Designing a minibinder for a DUF370 domain-containing protein

How can a small protein hold a surface where exposed backbone, oily side chains and charged groups lie side by side? The backbone needs hydrogen-bond partners, the nonpolar patches need a close fit, and any charge stripped of water needs compensation. This is the problem posed by our target, a DUF370 domain-containing protein from an unclassified Geomicrobium. The structures here are computed rather than measured, so every effect on binding is a prediction.

Target sequence: MFLHLGGYAVIQSKDVVAILNYDEEDTSLHTDNFLAHVPKEDVVHISEEGTKSVVITDTKVFYSPISSVTLKRRAVQGHDSLHEEDDPV

Starting binder, 93 residues: GTLQLYVNAKDENDEPVILPSIEFYEDGEITAKLYDDSEFDPLSSIDFDEEPDSDGRYKITLTDKKGRTATFYAREYFYNFLKELVEDAKAKQ

Predicted complex (target, then binder):
């Protein structure tokens, strides 16, 4: 099963360790410290427009323009549901 | 604000649990929805194995209030991140 992370980035869903929500304008100290410690060669920036989620695999960390809720839906259902980005809680 | 993440976990039978979600609150509460029939409830526990496997992955076990578990594996840098989050959350409680 493949998971599209935006742009040209496609990974296998089984390789995902975690998907973090992310807001470039309001990040937590723990998230900032974590990302600062990832080796630069292991970081993949998918889009210059902005990051809505961080996808963690065993080898790489992807900064994705797609929200964590949308990526979760894609991993579960294999497609986006309509044009809505987030599910209500 | 709330830090939210999805983790690629498996149940007790090594079957996929479809991306359980975990939320960390500013007051130190940690809630999760581990199964489709769950509510977002405080986790009963989150356990970090102290030793990695032969591939360098640490096992992390989440237990909901019904006693059901979900496990996932993380290499050291993400494992340490989660341990810090949980330790900081407990310090706030």
């Amino acid at each position: 099963m493949f998971l599209h992370l935006g742009g040209y980035a496609v990974i296998q869903s089984k390789d995902v360790v975690a998907i973090l929500n992310y807001d470039e304008e309001d990040t937590s100290l723990h998230t900032d410290n974590f990302l600062a410690h990832v080796p630069k060669e292991d970081v993949v920036h998918i889009s210059e427009e902005g990051t809505k989620s961080v996808v963690i695999t065993d080898t790489k960390v992807f900064y994705s323009p797609i929200s964590s809720v949308t990526l979760k839906r894609r991993a579960v259902q294999g497609h986006d549901s309509l044009h809505e980005e987030d599910d209500p809680v | 604000g709330t830090l939210q993440l999805y983790v690629n976990a498996k149940d007790e039978n090594d079957e996929p649990v479809i991306l359980p979600s975990i939320e960390f609150y500013e007051d130190g509460e940690i809630t999760a929805k581990l199964y489709d029939d769950s509510e977002f409830d405080p986790l009963s526990s989150i356990d970090f194995d102290e030793e990695p496997d032969s591939d360098g992955r640490y096992k992390i076990t989440l237990t909901d209030k019904k006693g059901r578990t979900a496990t996932f594996y993380a290499r050291e840098y993400f494992y340490n991140f989660l341990k810090e989050l949980v330790e900081d959350a407990k310090a706030k409680q």

In the starting model, the binder's first strand pairs with the target's backbone at V17, I19 and N21. The binder's helix lies against target H30, F34 and I56, while its loops reach target D58, K72 and V76. Each mutant is made from and compared with the template, meaning the best design so far. Mutations always refer to the binder.

1. Q: What do Q4->E + E51->T + Y73->T + Y77->A do to target engagement? A: Probably little, so the template stays. On the binder's first strand, E4 keeps the backbone pairing with target N21 but loses the hydrogen bond to target S68. In the helix, A77 gives up tyrosine's packing on target F34 and V61 and its bond to the backbone of target T57. Binder positions 51 and 73 make little or no contact either way. The lost contacts appear dispensable, unless another mutation compensates.

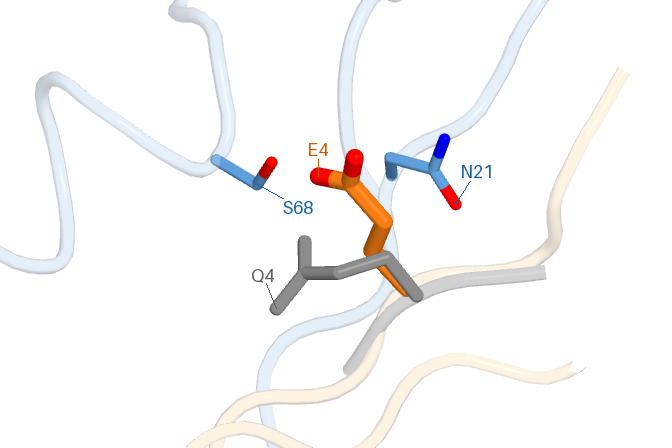
Q4->E beside target N21 and S68, with the old side chain gray, the new one orange and target residues blue. Dashes in these pictures mark polar contacts in a single prediction; the description keeps to bonds found in a majority of the models.

2. Q: Does V7->P + R57->Y + A74->I + E84->S make the binder stick better? A: No, predicted binding is worse. Proline lacks an amide hydrogen and may distort the binder's pairing strand, and the loop tyrosine at 57 cannot keep arginine's salt bridge to target D58. Binder I74 gains packing on target V17, while S84 loses a faint contact with target H30. The proline and the lost charge are both plausible causes, but neither is isolated.

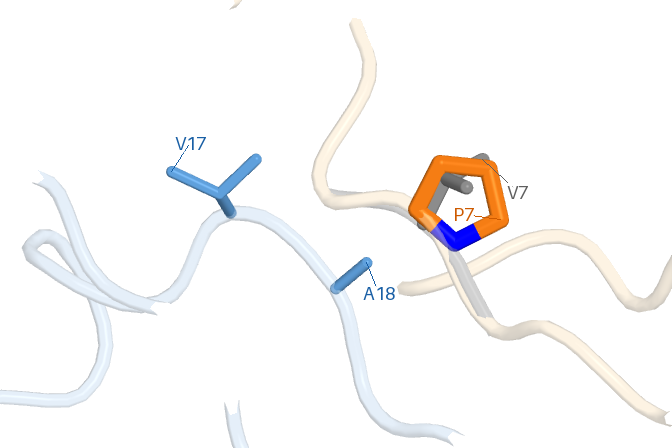
V7->P beside target V17 and A18.

3. Q: I need a binder at least as good as the template. Does D88->W clear that bar? A: Yes, it is predicted to match the template, which is retained. This helix position rests on target H30 as either aspartate or tryptophan. Elsewhere, binder L19 gains contact with target V76 and binder F81 loses target L20. Such different side chains performing alike suggests a tolerant position.

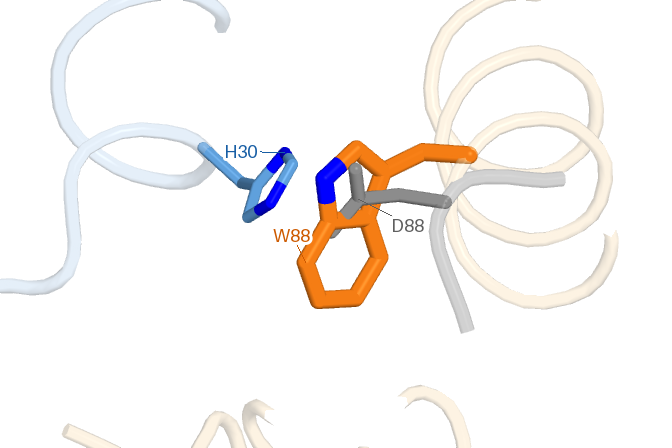
D88->W beside target H30.

4. Q: What follows for engagement from L5->K + L19->Y + Y73->Q + R75->E? A: Probably a much weaker hold. No reliable bound arrangement emerges, so only the old contacts can guide us. Binder L5 lies on target L20, an awkward place for lysine's charge, and binder R75 lies against target D58, which could repel glutamate. The mutations at 19 and 73, near target K72 and V17 respectively, may also contribute.

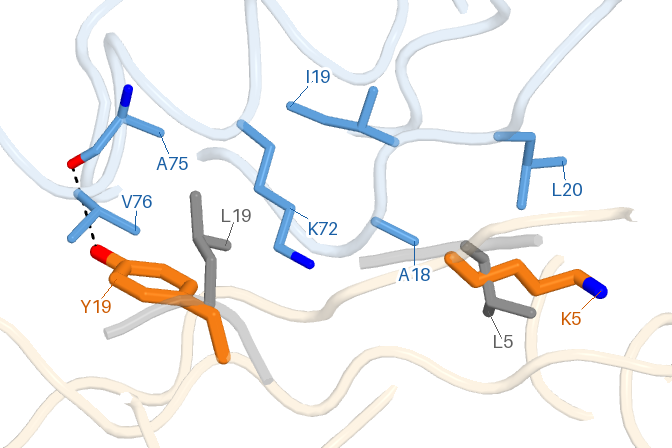
L19->Y and L5->K with target A18, I19, L20, K72, A75 and V76.

5. Q: Would L5->Y + L19->I + F78->L + E84->K improve binding? A: No, the model makes it far worse. The phenylalanine at binder helix position 78 spans target V17, A18, L20, F34 and I56, whereas leucine holds only F34 and I56. Binder Y5 still meets target L20, but neighbouring Q4 loses its backbone bonds to target N21, and binder I19 and K84 make no lasting contact. An underfilled nonpolar patch and a loosened strand could each explain the drop.

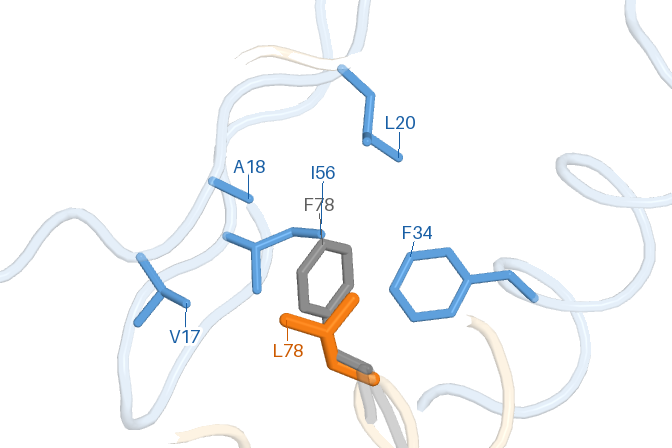
F78->L among target V17, A18, L20, F34 and I56.

6. Q: Is L5->V at least as good as the template? A: Yes, about equal by prediction, and it is not carried forward. Valine packs on target L20 as leucine does, and the backbone of binder T2 picks up a hydrogen bond to target N21. Valine is nonpolar and well suited to strands, which probably makes it an adequate substitute.

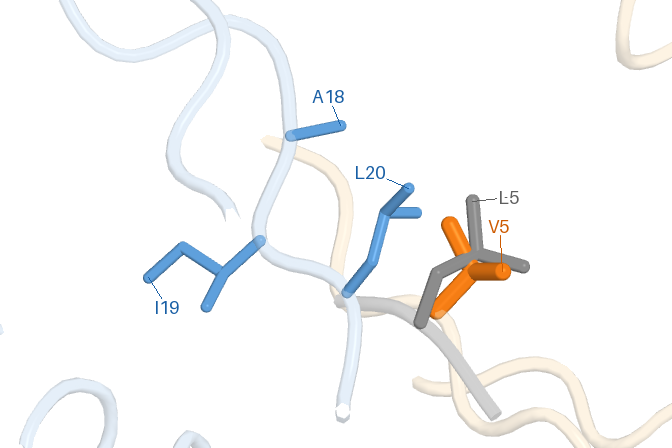
L5->V beside target A18, I19 and L20.

7. Q: How does L19->D affect engagement? A: It probably weakens it. In this binder loop, leucine rests on target K72, and aspartate adds a salt bridge to that lysine. However, binder I18 loses its packing on target V76. An exposed ion pair competes with water, and here it apparently fails to repay the loss of nonpolar surface.

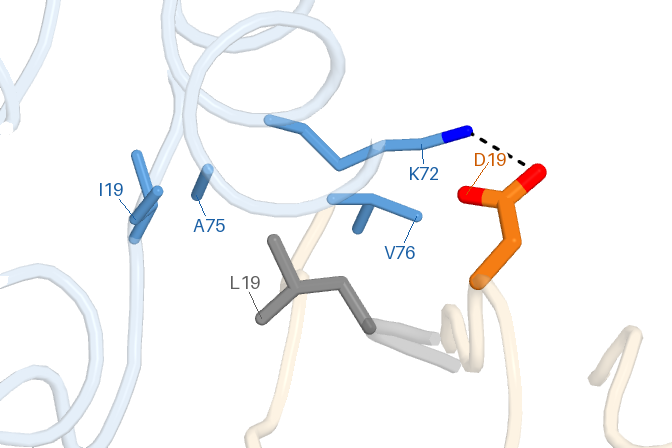
L19->D near target I19, K72, A75 and V76.

8. Q: Does F81->Q help the binder stick? A: No, it is predicted to bind less well. From the binder's helix, phenylalanine covers target L20, H30, T31 and F34. Glutamine keeps F34 and hydrogen-bonds to target H37, but leaves the rest. Binder Y77, F78 and D88 also lose contacts, although binder L3 gains some. This lone mutation suggests that the ring both covers the target and steadies the helix against it.

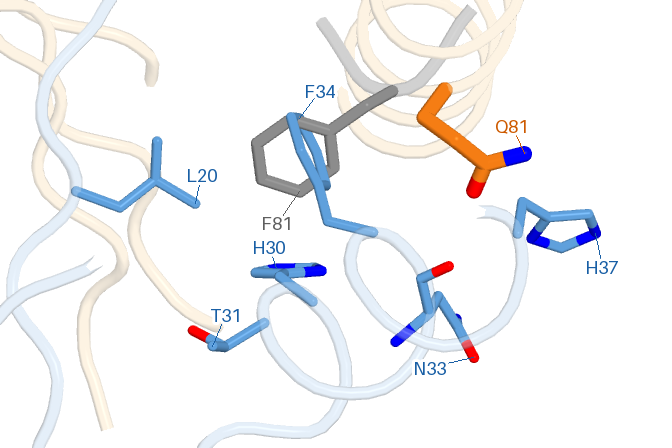
F81->Q with target L20, H30, T31, N33, F34 and H37.

9. Q: Does Y77->W meet the bar set by the template? A: Yes, it is expected to draw level, so the template is unchanged. Tryptophan keeps target F34 and V61, adds V38 and I56, and hydrogen-bonds to the target backbone at D58 instead of T57. The wider contact brings no evident benefit. Since mutant 1 also holds level with alanine here, this helix position seems permissive.

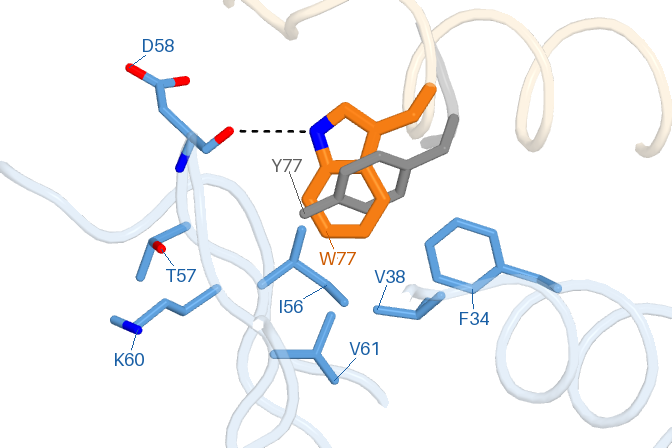
Y77->W with target F34, V38, I56, T57, D58, K60 and V61.

10. Q: What should we expect of Y6->Q + F78->Y + E84->Y + D88->E? A: Probably far weaker engagement. Binder Q6 preserves the strand's backbone pairing but loses the ring's packing on target I19 and S68. Binder Y78 loses target L20 and brings a hydroxyl to a nonpolar patch, where burial may be costly. Binder positions 84 and 88 stay near target H30, so suspicion falls mainly on the first two mutations.

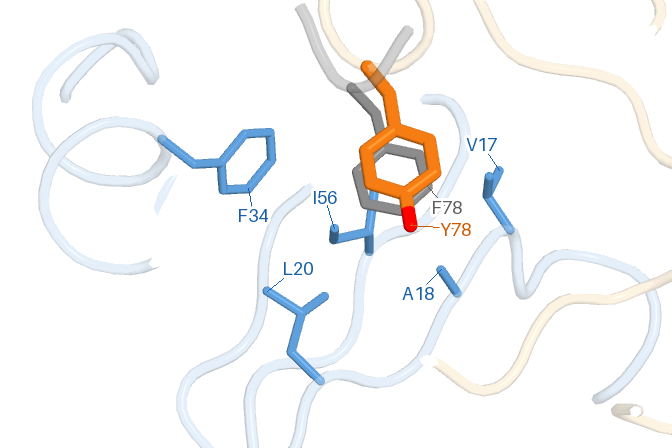
F78->Y among target V17, A18, L20, F34 and I56.

11. Q: Is Y73->V + A74->Q + Y77->I + F78->M a stickier binder? A: No, computed binding falls sharply. Binder M78 keeps target V17 and A18 but lets go of L20, F34 and I56, and binder I77 retains only target F34. Positions 73 and 74, on a binder strand, at most graze target V17. Both binder arginines, R57 and R75, also loosen their hold on target D58. A flexible methionine may be a poor replacement for a broad ring, though the blame could be shared.

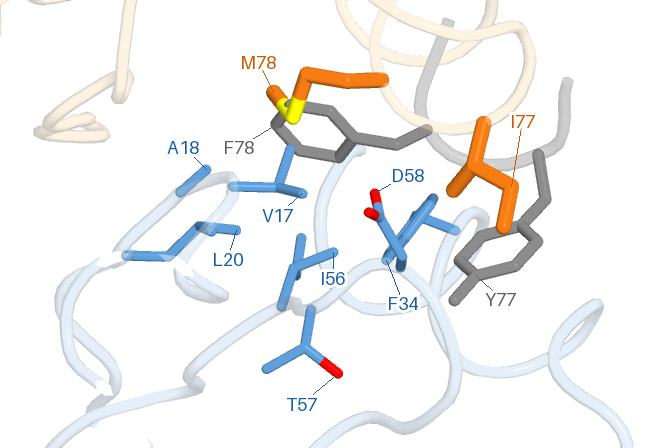
F78->M and Y77->I with target V17, A18, L20, F34, I56, T57 and D58.

12. Q: Does L19->F measure up to the template? A: Yes, it is predicted to surpass it, and becomes the new template. Where leucine packs only on target K72, phenylalanine also reaches target V16, A75 and V76. The ring probably fills a nonpolar shelf lined by those residues and the lysine's hydrocarbon stem, outweighing a hydrogen bond lost between binder Q4 and target N21. The result with aspartate fits this reading.

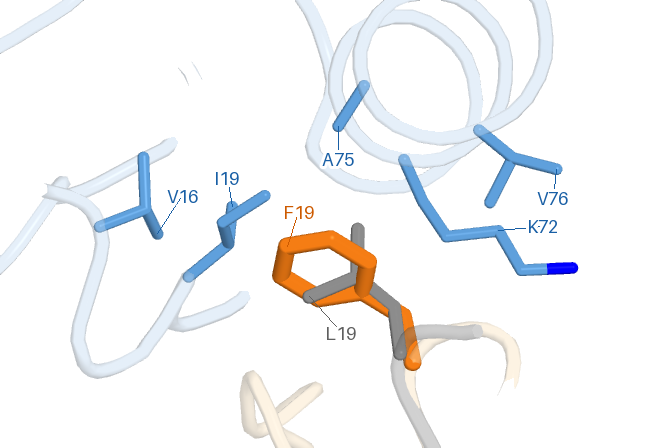
L19->F with target V16, I19, K72, A75 and V76.

13. Q: What is the consequence of Q4->H + L5->H + R75->Q + E84->D? A: Probably much weaker engagement. Binder H4 keeps its backbone pairing with target N21 but loses the packing there, and H5 sets a polar ring against target L20. Binder Q75 trades contact with target D58 for a bond to the backbone of target T57, while D84 remains peripheral. Added polarity at 5 and lost charge at 75 may matter, but these modest contact changes do not fully explain so large a fall.

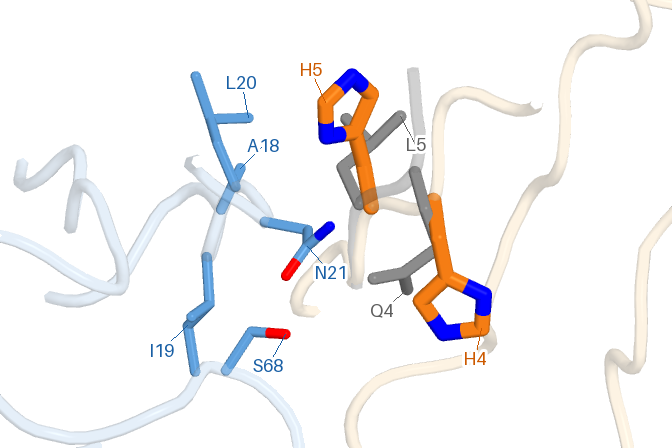
L5->H and Q4->H beside target A18, I19, L20, N21 and S68.

14. Q: Does G1->S + L3->I + I18->G + E87->D make the binder hold more tightly? A: Yes, predicted binding improves, and this mutant becomes the template, with F19 retained. Binder I3 packs on target S28, which leucine only brushes, and binder S1 lightly meets target D26, T27 and S28. Binder G18 gives up packing on target V76, which F19 already covers, and D87 stays off the interface. Binder R75 gains a salt bridge to target D58, while F78 loses target L20. A better-seated N-terminus may help, but no single mutation can take the credit.

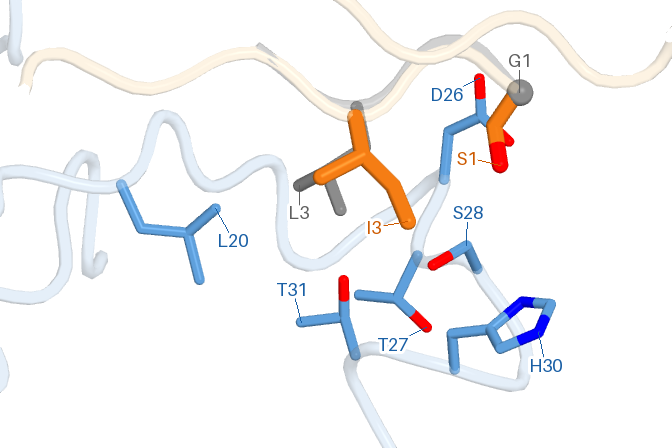
L3->I and G1->S near target L20, D26, T27, S28, H30 and T31.

15. Q: Can L5->Y + R57->N + F81->L + D88->T match the template? A: No, it is predicted to fall far short. Binder N57 leaves target D58, and binder R75 loses its salt bridge there too. In the helix, L81 no longer covers target T31, and T88 drops the hydrogen bond to target H30. Binder Y5 gains a bond to target T31, but this apparently cannot offset the combined losses.

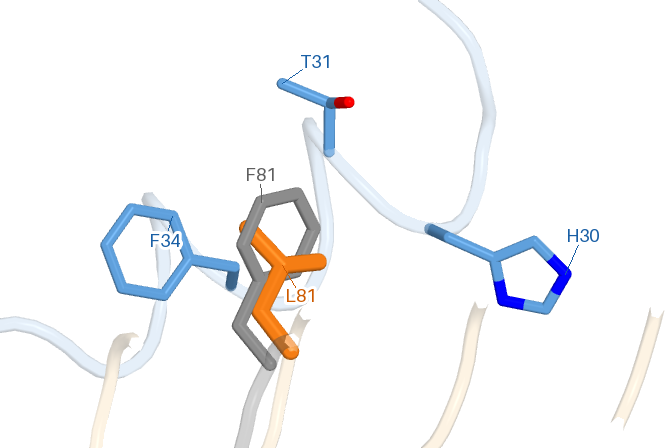
F81->L beside target H30, T31 and F34.

16. Q: What do S1->P + R75->N + E84->M + L85->R mean for engagement? A: It is probably weaker, so the template stands. Binder N75 bonds to the target backbone at T57 and D58 but cannot form arginine's salt bridge. Binder P1 and I3 lose touch with the target around S28. In the helix, R85 gains a hydrogen bond to target H30 while M84 leaves it. The new hydrogen bonds seem not to make up for the lost charge pairing and packing.

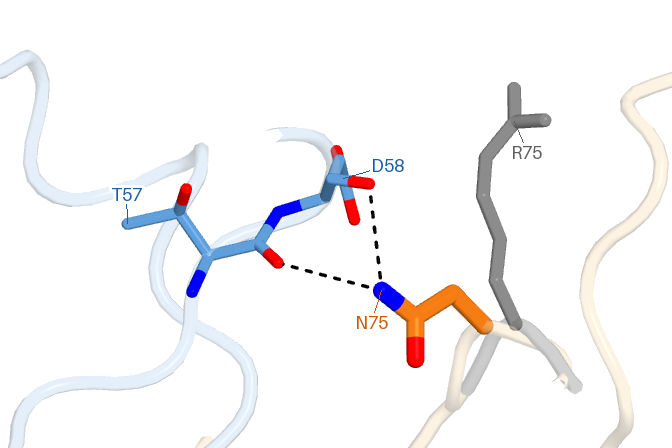
R75->N beside target T57 and D58.

The best design overall is mutant 14, which differs from the start by G1->S + L3->I + I18->G + L19->F + E87->D. It is predicted to bind far better than the starting binder, and its interface is modelled with confidence.

Final sequence: STIQLYVNAKDENDEPVGFPSIEFYEDGEITAKLYDDSEFDPLSSIDFDEEPDSDGRYKITLTDKKGRTATFYAREYFYNFLKELVDDAKAKQ

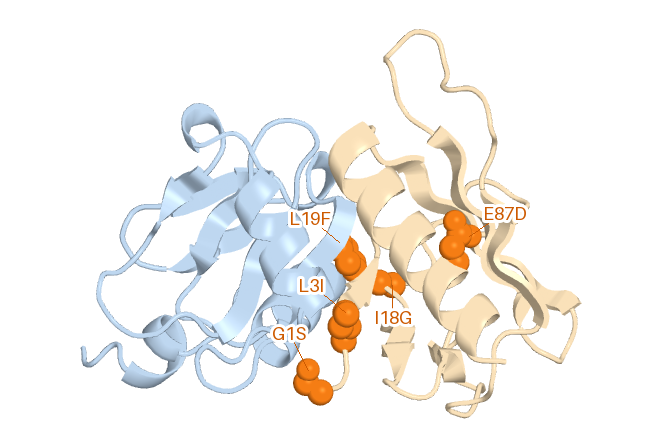
The final complex, with the target pale blue, the binder pale orange and the side chains that differ from the start as orange spheres.

What does this target want? The predictions favor a binder strand whose positions 4, 6 and 8 pair with the backbone of target N21, I19 and V17. Along it, they favor leucine or valine at binder position 5 against target L20, and tyrosine at 6 over target I19, S68 and K72. The clearest single gain is phenylalanine at binder position 19, on the shelf around target V16, K72, A75 and V76.

In the binder's helix, the models favor phenylalanine at 78, over target V17, A18, F34 and I56, and at 81, over target H30, T31 and F34. Arginines at binder positions 57 and 75 suit target D58. The case for Y6, F78 and the arginines rests on combined mutations and is less certain. Binder positions 77 and 88 tolerate tryptophan without a predicted gain.

The predictions argue against aspartate at binder position 19 and glutamine at 81, and more tentatively against proline in the pairing strand or charged and polar side chains at 5. Above all, they disfavor trading nonpolar coverage for an extra hydrogen bond or salt bridge.